The target is a plasmid stabilization protein from Pseudomonadota.

Target sequence: MRHFFSAEALSDLQRLHDFIAQENPAAASHVARELLDGISGLRRFPRMGKRVVIAPEQQAPDEIRDWLTGNYIVRYLILDDRIIILRIWHGKEDRG

Starting nanobody, numbered sequentially along the chain: EVKLVESGGGLVQPGGSLRLSCAASGSILRFTIMGWYRQTPGKQRDLVADILLLGDTYYGDSVKGRFTISRDNTKNTVYLQMNSLKPEDTAVYYCYGLTPSIRGYWGQGTQVTVSS

This is the structural model for those sequences.
């Protein structure tokens, strides 16, 4: 199973890295590696994240999940034999 | 608010080719993923192909090597080039786009018929 980052997820990752790096550049690099390693783990167990509730009017695929790793949430879509990372944010950020 | 309009469907003989177009009423840069699904009566929609904003493509097993998806951001259009068409490719083809806010947009569909 392969994984892909959406443009939005890459932007999220850059934002989170830059925010952490203001206080601790070494910690920012460590967090980035942990997130990438955890995402690699999703490829083996893609359904371990919690299913996101999708309202019918959204007309979105129902295989969208949130996976918590450390203090971060990774939102991803499962399509056939691949995972698409949609968003990444810190657990303290506002999640709708 | 954004509308997706498919075109290019029709009747074609086996082994023939068709090119489908999906024109958006706005910028397709707003979509994390755009693609094509197809549906025959009484069956679920099947993923045919999709393309990410950054250009990565994906194809269902039954169409790999025969179909090519592409995008033109300046024309706000996604294309599906269908070659070596088979009777089992007969279906209504739907354009689809998903935004980062987990909102999906569907076109009304275009019929492709491959006569045996």
């Amino acid at each position: 199973m392969r994984h892909f980052f959406s443009a939005e997820a890459l932007s999220d990752l850059q934002r989170l890295h830059d925010f952490i790096a203001q206080e601790n550049p070494a910690a920012a690099s460590h967090v980035a590696r942990e997130l990438l390693d955890g995402i690699s783990g999703l490829r083996r167990f893609p359904r371990m994240g919690k299913r996101v509730v999708i309202a019918p009017e959204q007309q979105a695929p129902d295989e969208i999940r949130d996976w918590l790793t450390g203090n971060y949430i990774v939102r991803y879509l499962i399509l056939d034999d691949r995972i698409i990372i949609l968003r990444i944010w810190h657990g303290k950020e506002d999640r709708g | 608010e954004v509308k997706l309009v498919e075109s290019g469907g029709g009747l074609v003989q086996p082994g023939g080719s068709l090119r489908l177009s999906c024109a958006a009423s706005g910028s397709i840069l707003r979509f994390t993923i755009m693609g094509w699904y197809r549906q025959t009566p009484g069956k679920q929609r099947d993923l045919v192909a999709d393309i990410l904003l950054l250009g990565d493509t994906y194809y269902g097993d039954s169409v790999k090597g025969r179909f090519t998806i592409s995008r033109d951001n300046t024309k706000n259009t996604v294309y599906l080039q269908m070659n070596s068409l088979k009777p089992e490719d007969t279906a209504v083809y739907y354009c689809y786009g998903l935004t980062p806010s987990i909102r999906g947009y569907w076109g009304q569909g275009t019929q492709v018929t491959v006569s045996s």

All structures and changes in binding described here were predicted by computer, and none was measured at the bench.

The first step, L52D/L54S in the nanobody's CDR2, was predicted to destabilize the complex severely. L52 had rested against the target's strand residues F4 and I84, and L54 against its helical A7. The variant could not be placed reliably, probably because polar groups cover this greasy patch poorly, though the two swaps were not separated. The starting design remained the template, the best design so far and the basis for the next step.

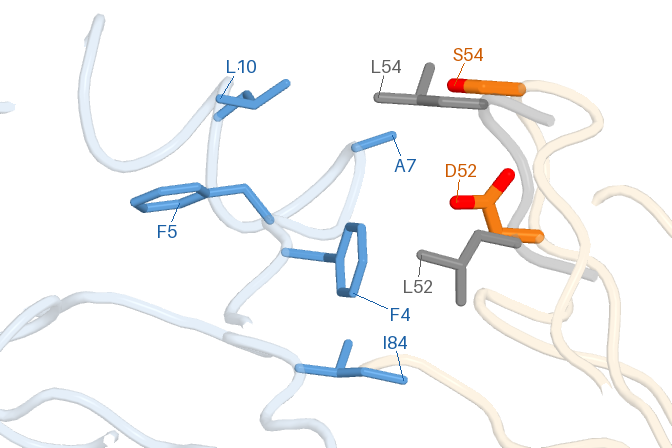
L52D/L54S near target F4, A7 and I84, with old side chains gray, new ones orange and target residues blue. Each close-up shows one of several predicted models, with close polar atoms joined by dashes; only those that persist from model to model count as bonds in the text.

G104P, in CDR3, also brought a large predicted destabilization. The glycine had made a backbone hydrogen bond to target Q58. Proline lay against target Q58, Q59 and A60, but that bond disappeared, as did one from binder I102. Its rigid ring and missing amide hydrogen may not suit this backbone pairing.

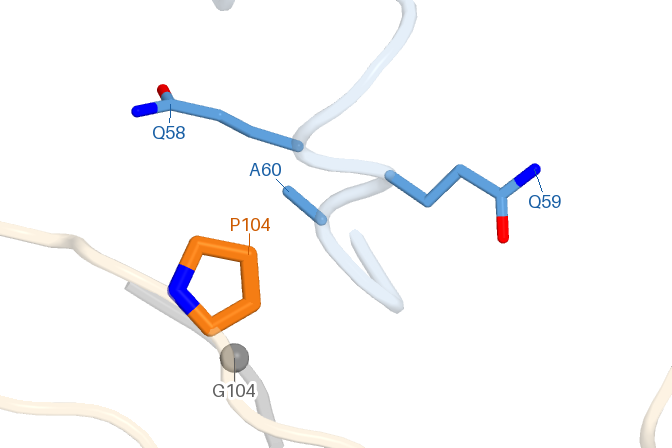
G104P beside target Q58, Q59 and A60.

The CDR2 swap L53I was predicted to destabilize the complex. Leucine had sat against target A7, which isoleucine only grazed. Branching closer to the backbone may have left the side chain less able to reach the helix.

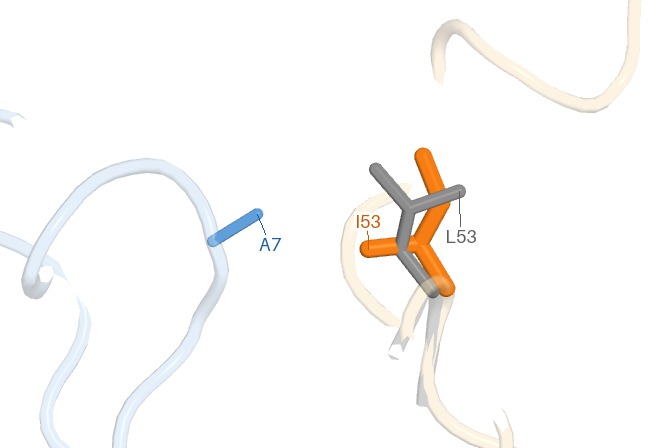
L53I next to target A7.

Y58H/I102Y, spanning CDR2 and CDR3, lowered the predicted stability. Histidine kept the hydrogen bond to target D80 but lost the one to D81. Y102 retained isoleucine's contacts with target I54, I64 and R75 and added L86, while the backbone bond to target Q58 passed to binder S101. The extra packing apparently did not repay the pair's costs.

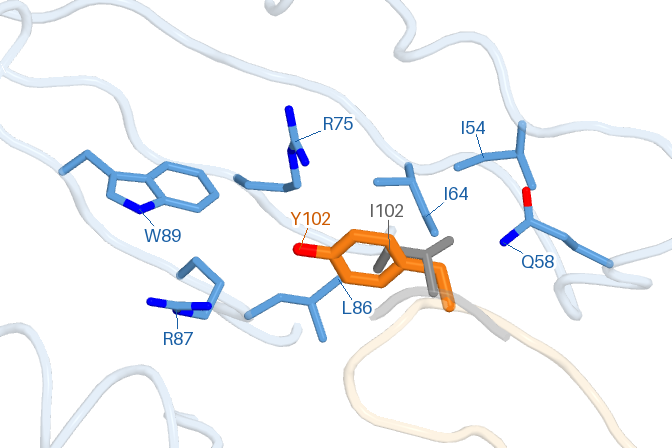
I102Y among target I54, I64, R75 and L86.

With L52Y, the complex was predicted to be far less stable. No dependable binding mode emerged, so I can only infer that the space leucine filled against target F4 and I84 does not readily take an aromatic ring.

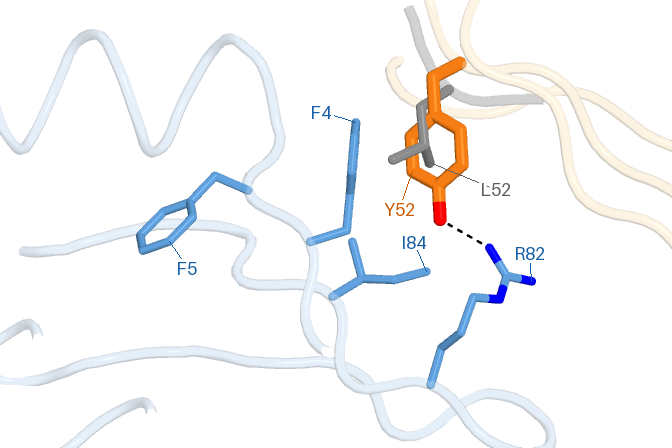
L52Y near target F4 and I84.

In CDR1, I33E was predicted to destabilize the complex greatly. Isoleucine had only brushed target L79, R82 and I84, yet the variant found no convincing placement. Burying a carboxylate beside two hydrophobic residues may cost more than the nearby arginine can return.

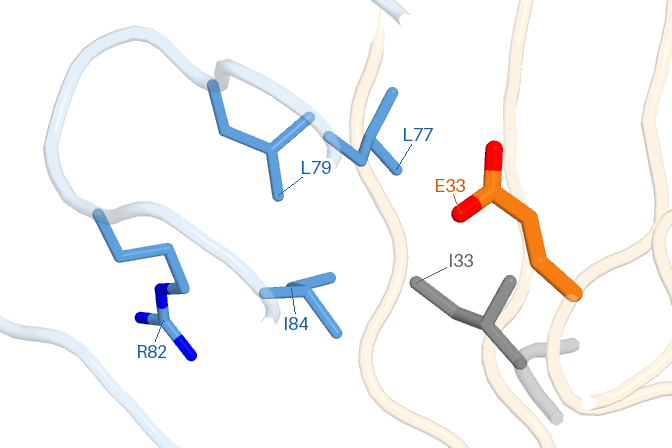
I33E facing target L77, L79, R82 and I84.

R103T, in CDR3, left the predicted stability essentially unchanged. Both side chains merely skimmed target Q58, which suggests that the arginine contributed little. Binder Y58 and I102 shed some contacts without evident cost, and the swap was not carried forward.

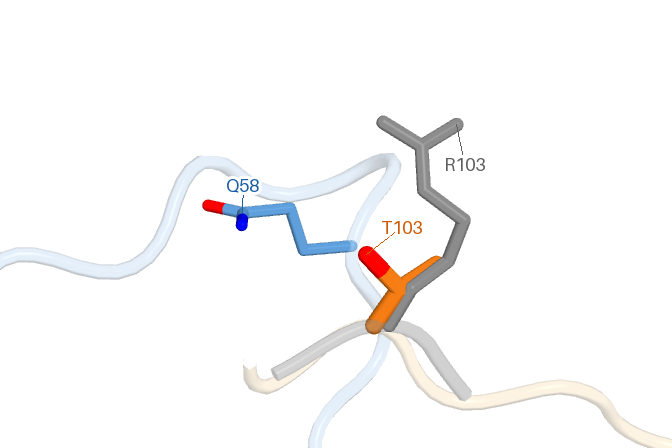
R103T beside target Q58.

The CDR2 pair D50F/D56Y was predicted to stabilize the complex. Position 50 gave up a salt bridge with target R82 to lie against target L77 and L79. Y56 kept the contact with target F4, reached I84 and hydrogen-bonded to R82.

The nanobody also shifted. Its framework Y37 met target A60 and D62, its Y58 moved from target D80 to L79, and its L52 left target F4. Aromatic rings plausibly cover these hydrophobic strands better than aspartates, although neither swap can be credited alone. This design became the template.

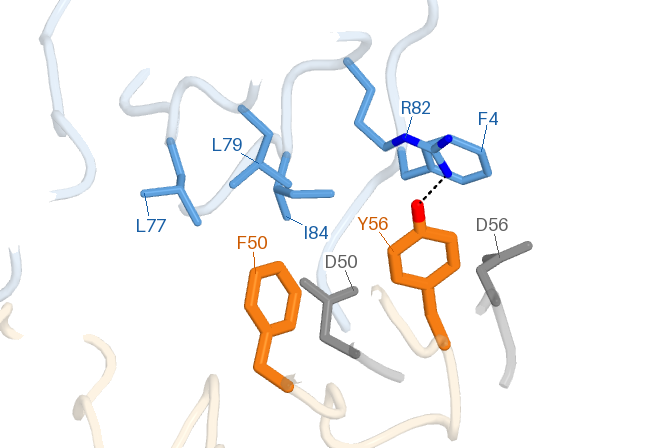
D50F/D56Y with target F4, L77, L79, R82 and I84.

On the new template, F50S/I102P caused a steep fall in predicted stability. F50 had covered target L77 and L79, and I102 target I54, I64 and R75. The variant had no reliable placement, perhaps because two hydrophobic anchors went at once, and proline may also have distorted CDR3.

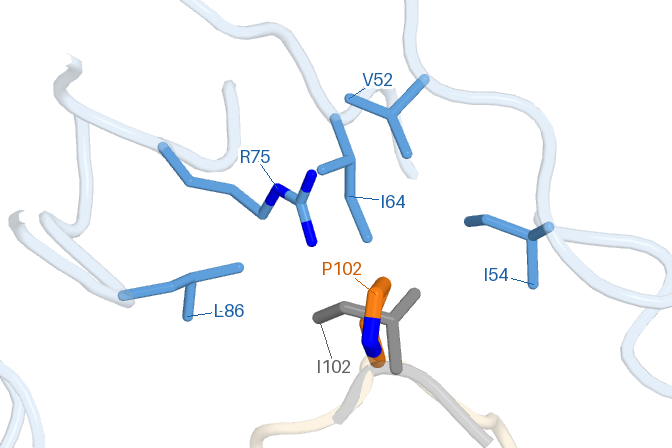
I102P near target I54, I64 and R75.

T32N/Y58W was predicted to be strongly destabilizing. T32 in CDR1 had hydrogen-bonded to target E8, while Y58 had leaned on target L79 and R82. Altered hydrogen-bond geometry or the bulkier indole could be responsible, but the modelled complex was too uncertain to say.

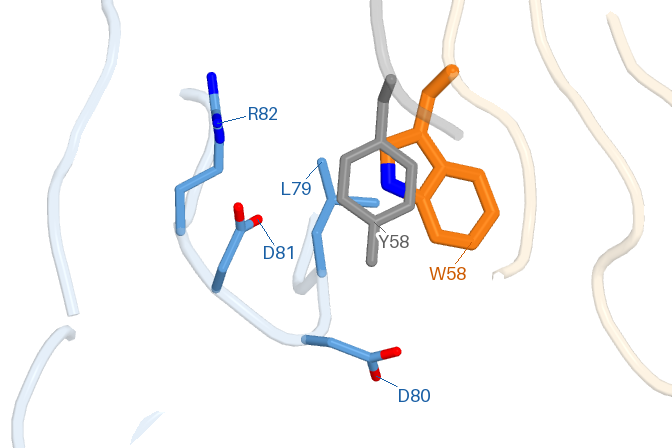
Y58W beside target L79, D80, D81 and R82.

The next step, L53G/G104S, made the predicted complex much less stable. Glycine at 53 lost the contact with target A7. Serine at 104 touched target Q58 without the backbone bond, and binder Y96 lost its hold on target Q58 and A60. Either site could account for the result.

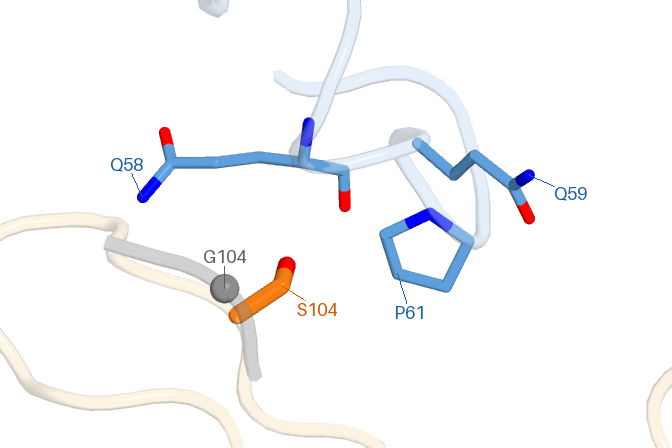
G104S against target Q58, Q59 and P61.

A large destabilization was predicted for I102R, which gave no trustworthy binding mode. Isoleucine had nestled among target I54, I64 and R75. Arginine would bring a long, charged side chain to a largely nonpolar site already bordered by a positive charge, a likely mismatch.

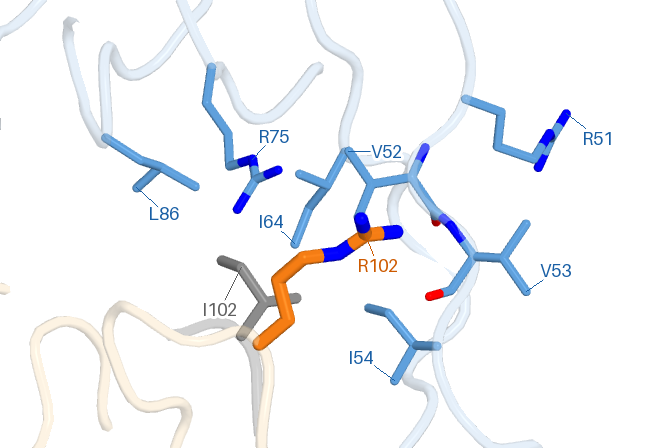
I102R laid onto the template's pose, near target I54, I64 and R75.

G104R was predicted to destabilize the complex sharply. Locally it looked attractive, keeping the backbone bond to target Q58, touching A60 and forming a salt bridge with D62. However, binder Y37 lost its contacts with target A60 and D62, and binder Y56 its bond to target R82. As with proline and serine, a side chain here seemed to disturb the surrounding interface.

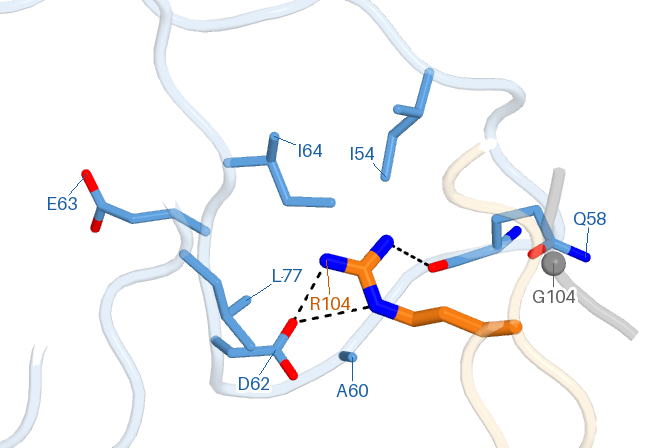
G104R with target Q58, A60 and D62.

Predicted stability dropped heavily with Y58K. The tyrosine had lain against target L79 and R82, and the lysine variant could not be positioned with confidence. Despite the acidic target residues D80 and D81 nearby, a flat ring seems more useful here than a flexible positive charge.

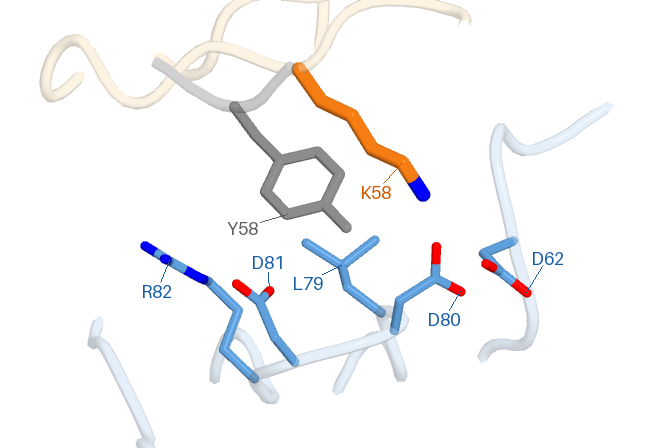
Y58K near target L79, D80, D81 and R82.

L52F was expected to leave the complex much less stable. In this template leucine touched target S6, whereas phenylalanine met target I84. Elsewhere, binder Y96 and G104 lost their hydrogen bonds to target Q58. Like tyrosine earlier, the ring may have been too bulky to let the nanobody seat properly.

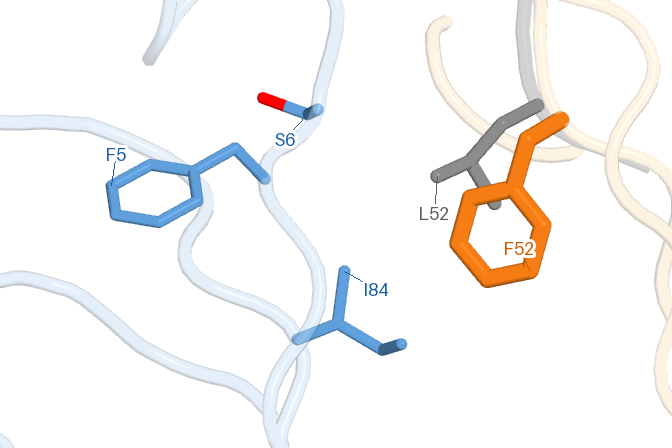
L52F beside target F5, S6 and I84.

For P100E/R103K in CDR3, the prediction was a major destabilization. Proline had rested on target E8, R103 had hardly reached target Q58, and the variant had no dependable placement. Since position 103 had tolerated threonine, I suspect the glutamate, which would loosen the loop and face a like charge, but it was not tested alone.

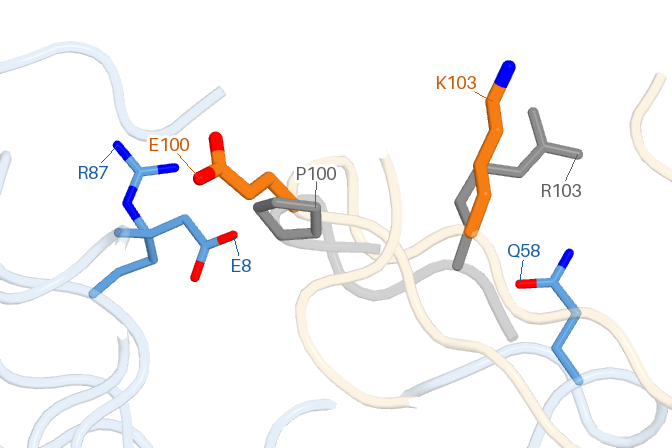
P100E/R103K laid onto the template's pose, with target E8, Q58 and R87.

Y56D/P100K was predicted to destabilize the complex. The restored aspartate contacted target S6 and the backbone of A7, giving up tyrosine's hold on target F4, I84 and R82. Lysine made no lasting contact where proline had met target E8. Both losses may have contributed.

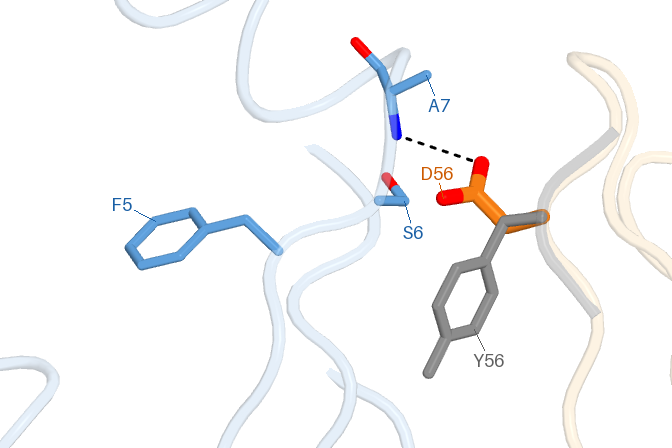
Y56D near target F5, S6 and A7, with the old binder laid onto the new pose.

L53R was predicted to stabilize the complex. Arginine preserved the contact with target A7 and added a salt bridge to E8, while binder Y58 regained its hydrogen bond to target D81. The long aliphatic stem probably did leucine's job while delivering a charge to the acidic side of the helix. This swap was kept.

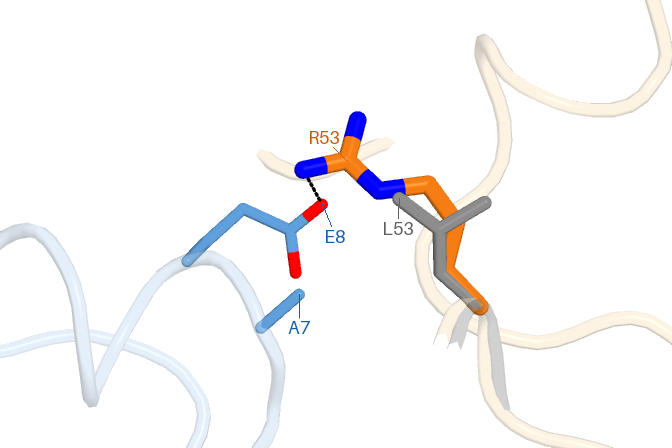
L53R beside target A7 and E8.

The best design overall was therefore D50F/L53R/D56Y, with a confidently modelled interface and a complex predicted to be more stable than the starting one.

Final sequence: EVKLVESGGGLVQPGGSLRLSCAASGSILRFTIMGWYRQTPGKQRDLVAFILRLGYTYYGDSVKGRFTISRDNTKNTVYLQMNSLKPEDTAVYYCYGLTPSIRGYWGQGTQVTVSS

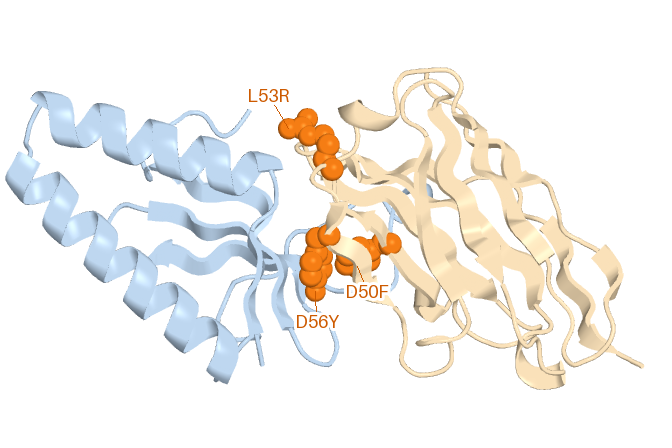
The whole final complex, with the target pale blue, the binder pale orange and the side chains changed from the start as orange spheres.

Against this target, the predictions favor a binder whose CDR2 covers the hydrophobic strand surface of target F4, L77, L79 and I84. That means aromatic rings at binder positions 50, 56 and 58, with the two tyrosines also hydrogen-bonding to target R82 and D81, but leucine rather than a ring at 52. At the target's A7 and E8, they favor an arginine at binder position 53 that both packs and pairs its charge, alongside binder T32, L54 and P100.

In CDR3, they favor isoleucine at 102 against target I54, I64 and R75, and glycine at 104, which appears to let binder Y37, Y96 and W106 settle on the target's Q58 to D62 stretch. They argue against charges at binder positions 33, 58 and 102, isoleucine at 53 and added bulk at 104. A new salt bridge looks worthwhile only where the surrounding packing and hydrogen bonds survive it.